Antibody Variants Against an AlpA Family Phage Regulatory Protein

The starting design is an antibody Fv modelled against a largely helical surface of an AlpA family phage regulatory protein from Pseudomonadota. All structures and binding effects here come from computation, not measurement.

Target: MNSLPATDGGSPRVIFIEQLADLIGKTPATIRTFVSKAQYRHLIPPPFKMPHSRRLCWYEHEVFAWIEQSHRGQQ

Starting design: VH: EVQLVESGGGLVQPGGSLRLSCAASGFTFSYYYMNWVRQAPGKGLEWVGQIRSKASSYTTHYAESVKGRFTISRDDSKNSLYLQMNSLKTEDTAVYYCARMRPLTSRDLYWGQGTTVTVSS VL: DIVMTQTPLSLSVTPGQPASISCKSSQSLVNILGDNLLNWVLQKPGQSPQRLIYEASNRASGVPDRFSGSGSGTDFTLKISRVEAEDVGVYYCMQSYNLLTFGQGTKLEIK

A model of the two together, with the target as the first chain:
């Protein structure tokens, strides 16, 4: 599968809101707003949370796939 | 500190070849699309071409004026961008800049100080 | 190809007076996130280009607040509220929506 994640030896790499903000050019506050409001949820890749954590997480490969799909759509 | 340092410029005769390099540091090079931009003496800025990231399969795009003569490549393990210029013409005389950008934002647009290519007899 | 058109191509301004430069694109520069991928770049005499404005209206780090950008879609404006001698140079608009395309440049001089 050509879309297998880039990993450091087994597990897919996880990134957090600060890294996502950097990659798509939004502030963390804006991203929290997009997560919290259904009308804006399509403007970011879908997050997940680890068990027993409130920290928003993303798999890095899913973020890059989402970015490339979004960029391709504007062409 | 973000740095982009171009090198490899010089004097070359028409029909000759030259290879430019751009060394990157201070950021995750593999995340960025990379561009070459040039400026002929006394003229405006002109986009030359782009190579996209690994996530975009390193696809390349070129200005019509350089298609078939110039080839852009990158080596993410060396944080380096390259421009192979073949069949050079006097019109290719310019300062050449490398520039980074992201697909969805221009916040991180940044470019180097340039390297000079002179094509003359 | 996206065509970028700047007007005027030349300005001569008395120090302390405002300046305004227009940039029009042949198609909308709004991306899926709602951001306008239009940039303003200044090249001072004898120097490499430097960033002024990104995403139509955001000043790059270190850019004085007398510079402001506005507009959306296809029509964009750069304003300098009070021109200073150090503002001399050539101003380019540049789209980064699909590849990169520059306007022709606007040369700003002090009279």
């Amino acid at each position: 599968m050509n879309s297998l994640p880039a990993t450091d030896g087994g597990s897919p790499r996880v990134i957090f809101i600060e890294q996502l903000a950097d990659l798509i050019g939004k502030t963390p506050a804006t991203i929290r707003t997009f997560v919290s409001k259904a009308q804006y949820r399509h403007l970011i890749p879908p997050p997940f949370k680890m068990p027993h954590s409130r920290r928003l997480c993303w798999y890095e490969h899913e973020v890059f796939a989402w970015i490339e799909q979004s960029h391709r759509g504007q062409q | 500190e973000v740095q982009l340092v171009e090198s490899g410029g010089g004097l070359v005769q028409p029909g000759g070849s030259l290879r430019l390099s751009c060394a990157a540091s201070g950021f995750t090079f593999s995340y960025y699309y990379m561009n070459w931009v040039r400026q002929a003496p006394g003229k405006g800025l002109e986009w030359v071409g782009q190579i996209r990231s690994k996530a975009s399969s390193y696809t390349t795009h070129y200005a019509e004026s350089v298609k078939g003569r110039f080839t852009i490549s990158r080596d993410d393990s060396k944080n380096s961008l390259y421009l192979q210029m073949n069949s050079l013409k006097t019109e290719d005389t310019a300062v050449y800049y490398c520039a980074r950008m992201r697909p969805l934002t221009s916040r991180d647009l940044y470019w180097g100080q340039g390297t000079t290519v002179t094509v003359s007899s | 190809d996206i065509v970028m058109t700047q007007t005027p191509l030349s300005l001569s301004v008395t120090p302390g007076q405002p300046a305004s430069i227009s940039c029009k694109s042949s198609q909308s520069l709004v991306n899926i996130l709602g951001d306008n991928l239009l940039n303003w770049v200044l090249q001072k005499p004898g120097q490499s280009p430097q960033r002024l404005i990104y995403e139509a209206s955001n000043r790059a780090s270190g850019v004085p607040d007398r510079f402001s950008g506005s507009g959306s879609g296809t029509d964009f404006t750069l304003k300098i509220s009070r021109v200073e001698a150090e503002d001399v140079g050539v101003y380019y608009c540049m789209q980064s929506y699909n590849l990169l395309t520059f306007g022709q440049g606007t040369k700003l001089e002090i009279k």

Residues are numbered sequentially along each chain. Heavy-chain CDR-H1 and CDR-H2 lie along the target's helix from Glu60 to His71, while CDR-H3 spans from that helix to target Asp22 through Gly25. Light-chain CDR-L1 reaches target Lys26, Leu43 and Ser70, and CDR-L3 meets the target's tail. Each variant is made from, and compared with, the best design so far, called the template.

I'm sorry to bother you, but could you say whether tyrosine in place of light-chain Leu37 is a favourable change for binding?

Result: No, it is predicted to be unfavourable. This CDR-L1 leucine only grazes target Gln74. The variant has no reliable pose, so contacts cannot explain the loss, though the ring may crowd neighbouring loops.

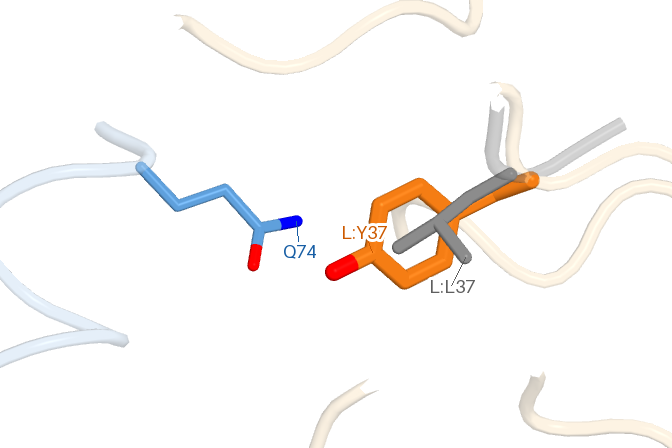
Tyrosine (orange) in place of light-chain Leu37 (gray), with target Gln74 (blue). The close-ups each come from a single predicted structure, whose polar contacts are dashed; some don't hold up in repeat predictions, and the text doesn't count them.

Could you kindly say whether, with threonine in place of light-chain Tyr97, the binder attaches better?

Result: No, it is predicted to attach far less well. In CDR-L3, the tyrosine rests against target Gln74 and hydrogen-bonds with it. The variant cannot be placed with confidence; threonine is probably too short to support the target's tail.

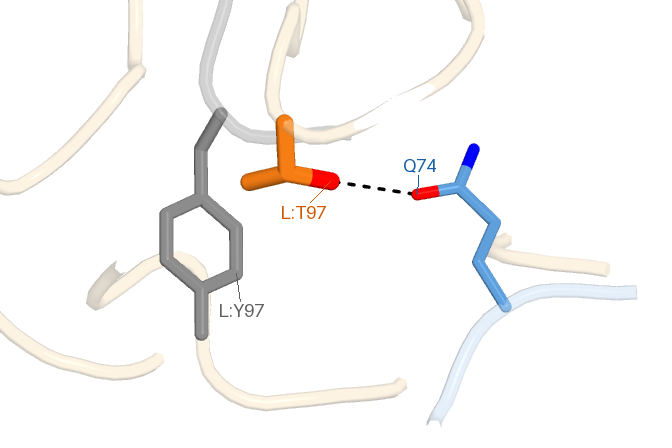
Threonine in place of light-chain Tyr97, with target Gln74.

What's phenylalanine in place of light-chain Leu33 likely to do to binding?

Result: It is predicted to enhance it greatly. The CDR-L1 leucine touches target Lys26 and Leu43. Phenylalanine keeps both and adds Ile24, Phe34 and Trp66, apparently filling a hydrophobic pocket more completely. Although heavy-chain Arg102 loses its salt bridge to target Asp22, this variant becomes the template.

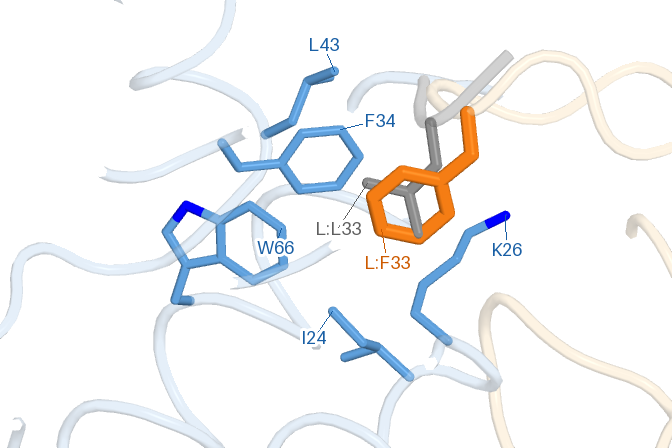
Phenylalanine in place of light-chain Leu33, with target Ile24, Lys26, Phe34, Leu43 and Trp66.

Sorry to bother you, but is methionine in place of heavy-chain Thr105 favourable for binding?

Result: No, it is computed to be unfavourable. The CDR-H3 threonine sits against target Ile24 and Gly25. Methionine reaches target Ile24, Lys26 and Trp66, but the binder shifts and heavy-chain Tyr33 loses its hydrogen bond to target Glu68. That rearrangement may outweigh the new contacts.

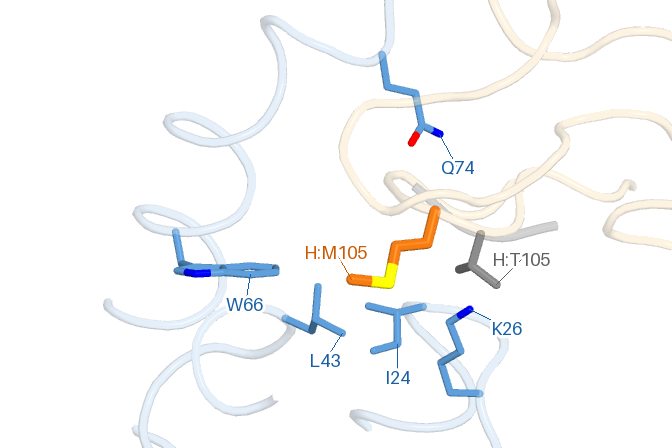
Methionine in place of heavy-chain Thr105, the old binder overlaid on the new pose, with target Ile24, Lys26 and Trp66.

Could you say whether tyrosine in place of light-chain Asp35 makes the binder attach better?

Result: No, it is expected to attach much less well. The CDR-L1 aspartate forms a salt bridge with target Lys26. No dependable pose emerges with tyrosine, plausibly because a neutral ring cannot replace that charge pairing.

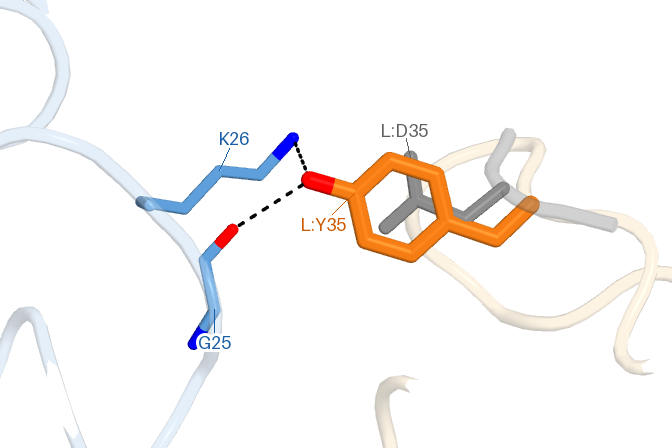
Tyrosine in place of light-chain Asp35, with target Gly25 and Lys26.

What's tyrosine in place of heavy-chain Arg102 likely to do to binding?

Result: It is predicted to diminish it sharply. This CDR-H3 arginine hydrogen-bonds to the backbone of target Leu23. The variant's placement is uncertain, but a broad, rigid ring may fit poorly where a flexible chain can.

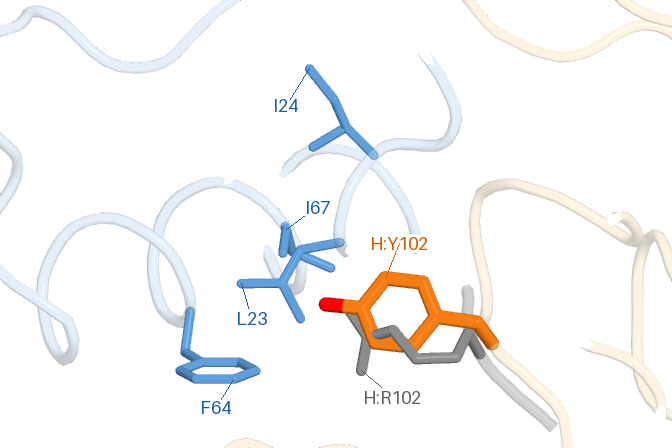
Tyrosine in place of heavy-chain Arg102, with target Leu23, Ile24, Phe64 and Ile67.

Sorry to trouble you, but is phenylalanine in place of heavy-chain Leu104 a favourable change?

Result: It is predicted to be neutral, and leucine stays. The CDR-H3 leucine lies against target Ile67, Ser70 and His71. Phenylalanine keeps these and adds Ile24, while light-chain Phe33 loses touch with target Trp66, so gains and losses may cancel.

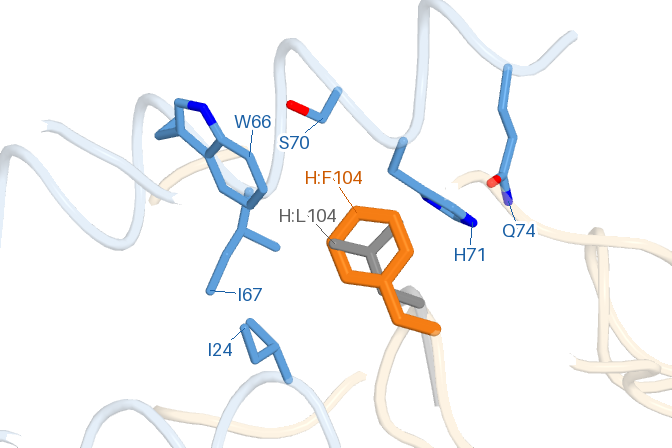
Phenylalanine in place of heavy-chain Leu104, with target Ile24, Ile67, Ser70 and His71.

Would you kindly say whether the binder attaches better with asparagine in place of heavy-chain Thr105?

Result: No, it is modelled as attaching less well. Asparagine only brushes target Ile24 and Gly25, where threonine fits closely. Heavy-chain Arg102 regains its salt bridge to target Asp22, which seemingly cannot make up for the looser fit.

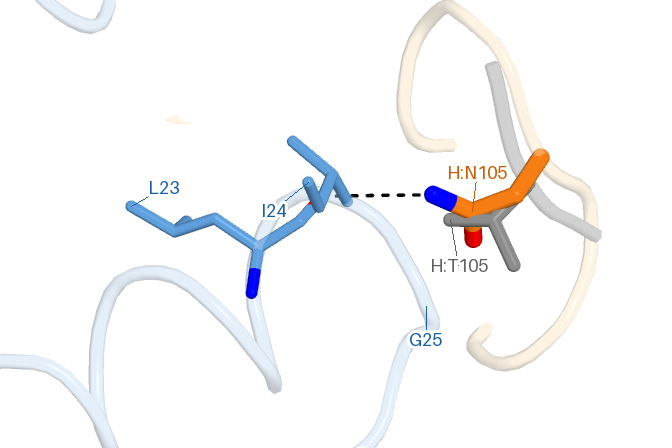
Asparagine in place of heavy-chain Thr105, with target Leu23, Ile24 and Gly25.

What's threonine in place of heavy-chain Tyr33 likely to do to binding?

Result: It is expected to diminish it greatly. The CDR-H1 tyrosine hydrogen-bonds to target Glu68 and His71 and leans on the histidine. Threonine makes no lasting target contact, presumably because its hydroxyl cannot reach as far.

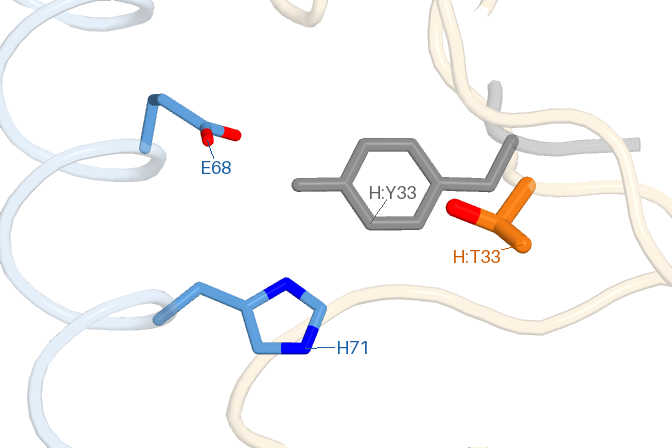
Threonine in place of heavy-chain Tyr33, with target Glu68 and His71.

Forgive my asking, but is isoleucine in place of heavy-chain Leu104 favourable for binding?

Result: No, the prediction is unfavourable. Isoleucine trades target Ser70 for Ile24 and Trp66, while heavy-chain Tyr33 and Pro103 lose their packing against target His71 and Ile67, respectively. Branching next to the backbone may unsettle these neighbours.

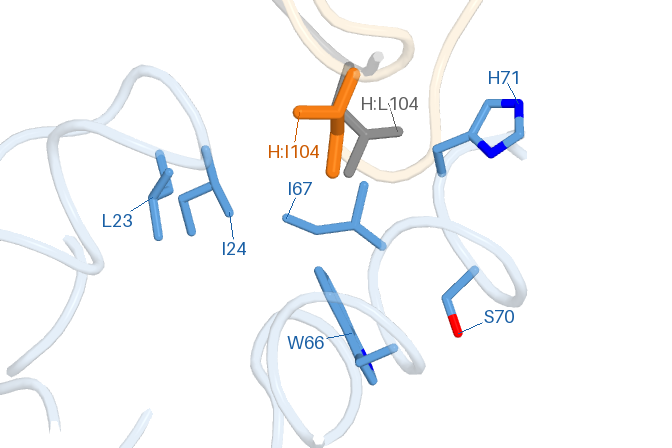
Isoleucine in place of heavy-chain Leu104, with target Ile24, Trp66, Ile67, Ser70 and His71.

Could you kindly say whether isoleucine in place of heavy-chain Tyr31 makes the binder attach better?

Result: No, it is predicted to attach far less well. This CDR-H1 tyrosine contacts target Leu23, Glu60 and Phe64 and hydrogen-bonds to the glutamate. Isoleucine retains only Phe64, suggesting that the ring's reach, its hydroxyl or both matter.

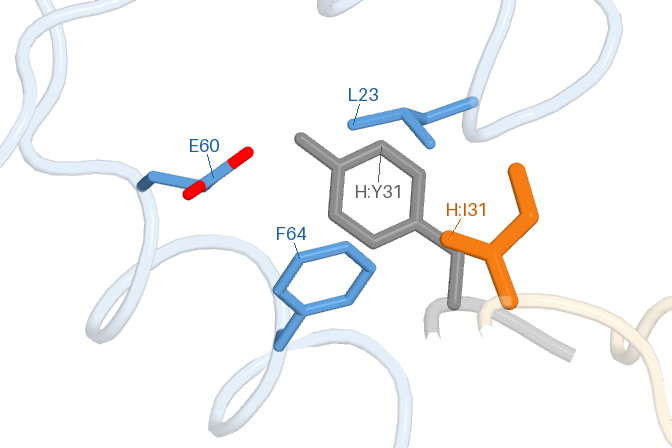
Isoleucine in place of heavy-chain Tyr31, with target Leu23, Glu60 and Phe64.

What's tryptophan in place of light-chain Phe33 likely to do to binding?

Result: It is computed to diminish it. Tryptophan keeps phenylalanine's partners and adds a hydrogen bond to the backbone of target Leu43, so its own contacts do not explain the decline. Heavy-chain Thr105 loses its packing against target Ile24, which hints at crowding.

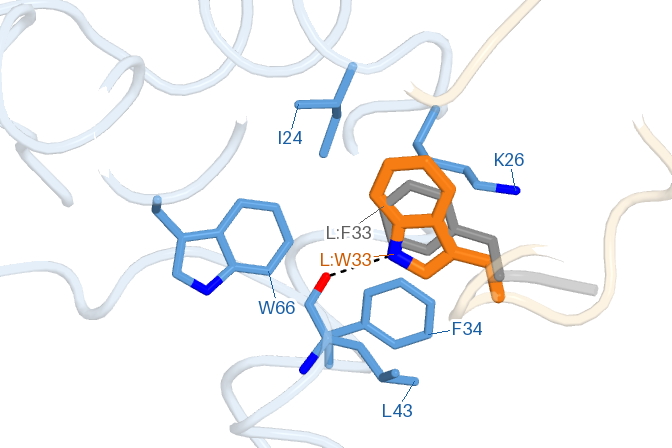
Tryptophan in place of light-chain Phe33, with target Ile24, Lys26, Phe34, Leu43 and Trp66.

Sorry to bother you, but is phenylalanine in place of light-chain Asp35 a favourable change?

Result: No, it is predicted to be strongly unfavourable. The mutation removes the charge that pairs with target Lys26 and leaves no trustworthy pose. As with tyrosine, the cause could be lost charge, added bulk or both.

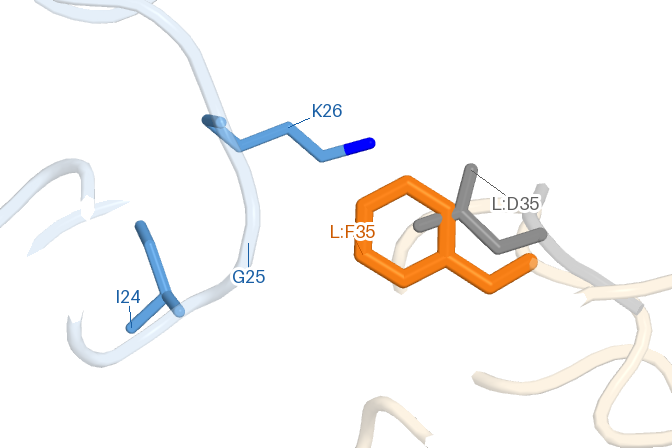
Phenylalanine in place of light-chain Asp35, overlaid on the template's pose, with target Ile24, Gly25 and Lys26.

Could you say whether the binder attaches better with glycine in place of heavy-chain Leu104?

Result: No, it is expected to attach much less well. Glycine has no side chain to cover target Ile67, Ser70 and His71, and it may also loosen the loop. How this variant sits is unclear.

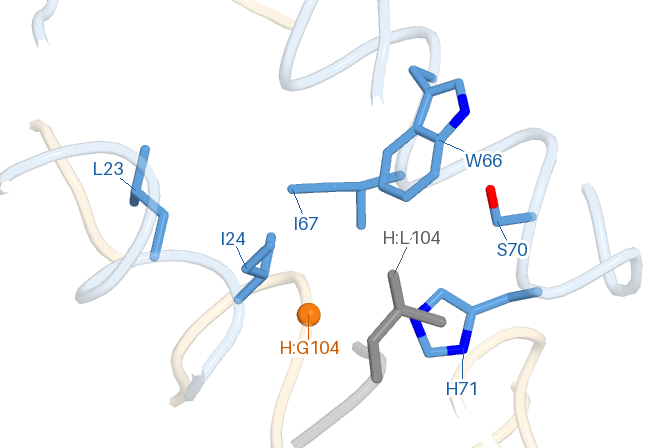
Glycine in place of heavy-chain Leu104, with target Ile67, Ser70 and His71.

What's threonine in place of light-chain Ile32 likely to do to binding?

Result: It is predicted to diminish it severely. In the template, this CDR-L1 isoleucine rests on target Trp66. The variant yields no convincing pose; a smaller, more polar side chain probably suits that aromatic surface poorly.

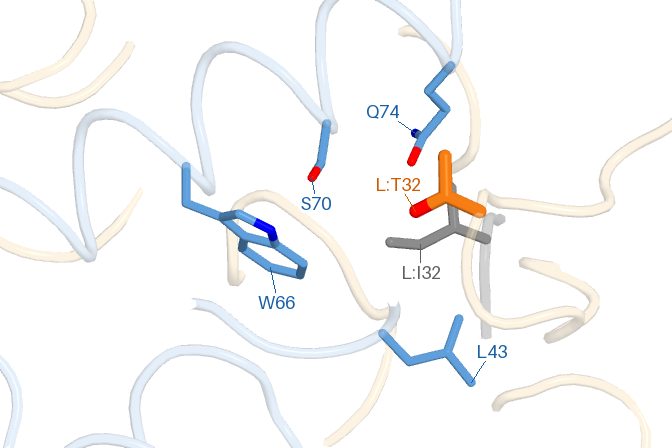
Threonine in place of light-chain Ile32, with target Leu43, Trp66, Ser70 and Gln74.

Sorry to trouble you, but is histidine in place of heavy-chain Leu104 favourable for binding?

Result: It is computed to be neither favourable nor harmful, so the template stands. Histidine keeps leucine's packing against target Ser70 and His71, and hydrogen-bonds to Ser70 and the backbone of Ile67. These polar bonds may offset the lost hydrophobic contact.

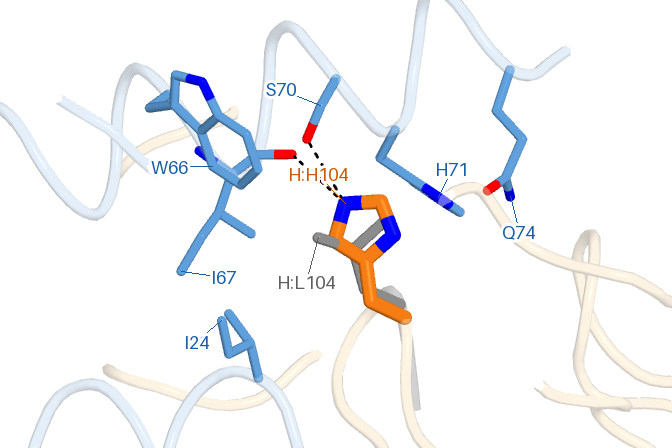
Histidine in place of heavy-chain Leu104, with target Ile67, Ser70 and His71.

Would you kindly say whether leucine in place of heavy-chain Arg102 makes the binder attach better?

Result: Yes, it is predicted to attach better, and the mutation is kept. Arginine's hydrogen bond to the backbone of target Leu23 gives way to packing against that residue. Heavy-chain Ala55 and Leu104 also gain contact with target Glu68 and Trp66, respectively. With arginine's salt bridge already absent from the template, a compact nonpolar side chain seems the better match.

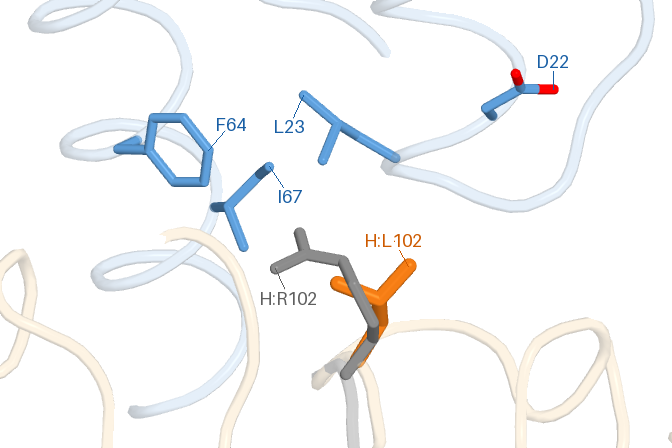
Leucine in place of heavy-chain Arg102, with target Asp22, Leu23, Phe64 and Ile67.

The best design overall has phenylalanine in place of light-chain Leu33 and leucine in place of heavy-chain Arg102. It is predicted to bind far better than the start, and its interface is modelled with confidence.

Final design: VH: EVQLVESGGGLVQPGGSLRLSCAASGFTFSYYYMNWVRQAPGKGLEWVGQIRSKASSYTTHYAESVKGRFTISRDDSKNSLYLQMNSLKTEDTAVYYCARMLPLTSRDLYWGQGTTVTVSS VL: DIVMTQTPLSLSVTPGQPASISCKSSQSLVNIFGDNLLNWVLQKPGQSPQRLIYEASNRASGVPDRFSGSGSGTDFTLKISRVEAEDVGVYYCMQSYNLLTFGQGTKLEIK

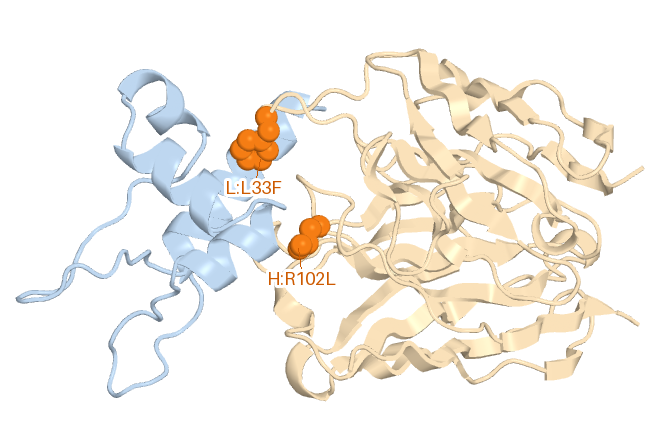
The final complex, with the target pale blue, the binder pale orange and the mutated side chains as orange spheres.

Against this target, the predictions favour well-fitted hydrophobic side chains. Light-chain position 33 does best with phenylalanine among target Ile24, Phe34, Leu43 and Trp66, where leucine seems too small and tryptophan too large. Heavy-chain position 102 prefers leucine against target Leu23, and light-chain position 32 prefers isoleucine to threonine against target Trp66. Heavy-chain position 104 accepts leucine, phenylalanine or histidine, but fares worse with isoleucine and far worse with glycine.

Around these, the predictions favour keeping polar partners: heavy-chain Tyr31 with target Glu60, heavy-chain Tyr33 with target Glu68 and His71, light-chain Tyr97 with target Gln74, and light-chain Asp35 with target Lys26. They argue against shortening those tyrosines, putting rings in place of that aspartate, placing tyrosine at light-chain 37 or heavy-chain 102, and exchanging heavy-chain Thr105 for methionine or asparagine. A side chain's added contacts need weighing against whatever its neighbours lose.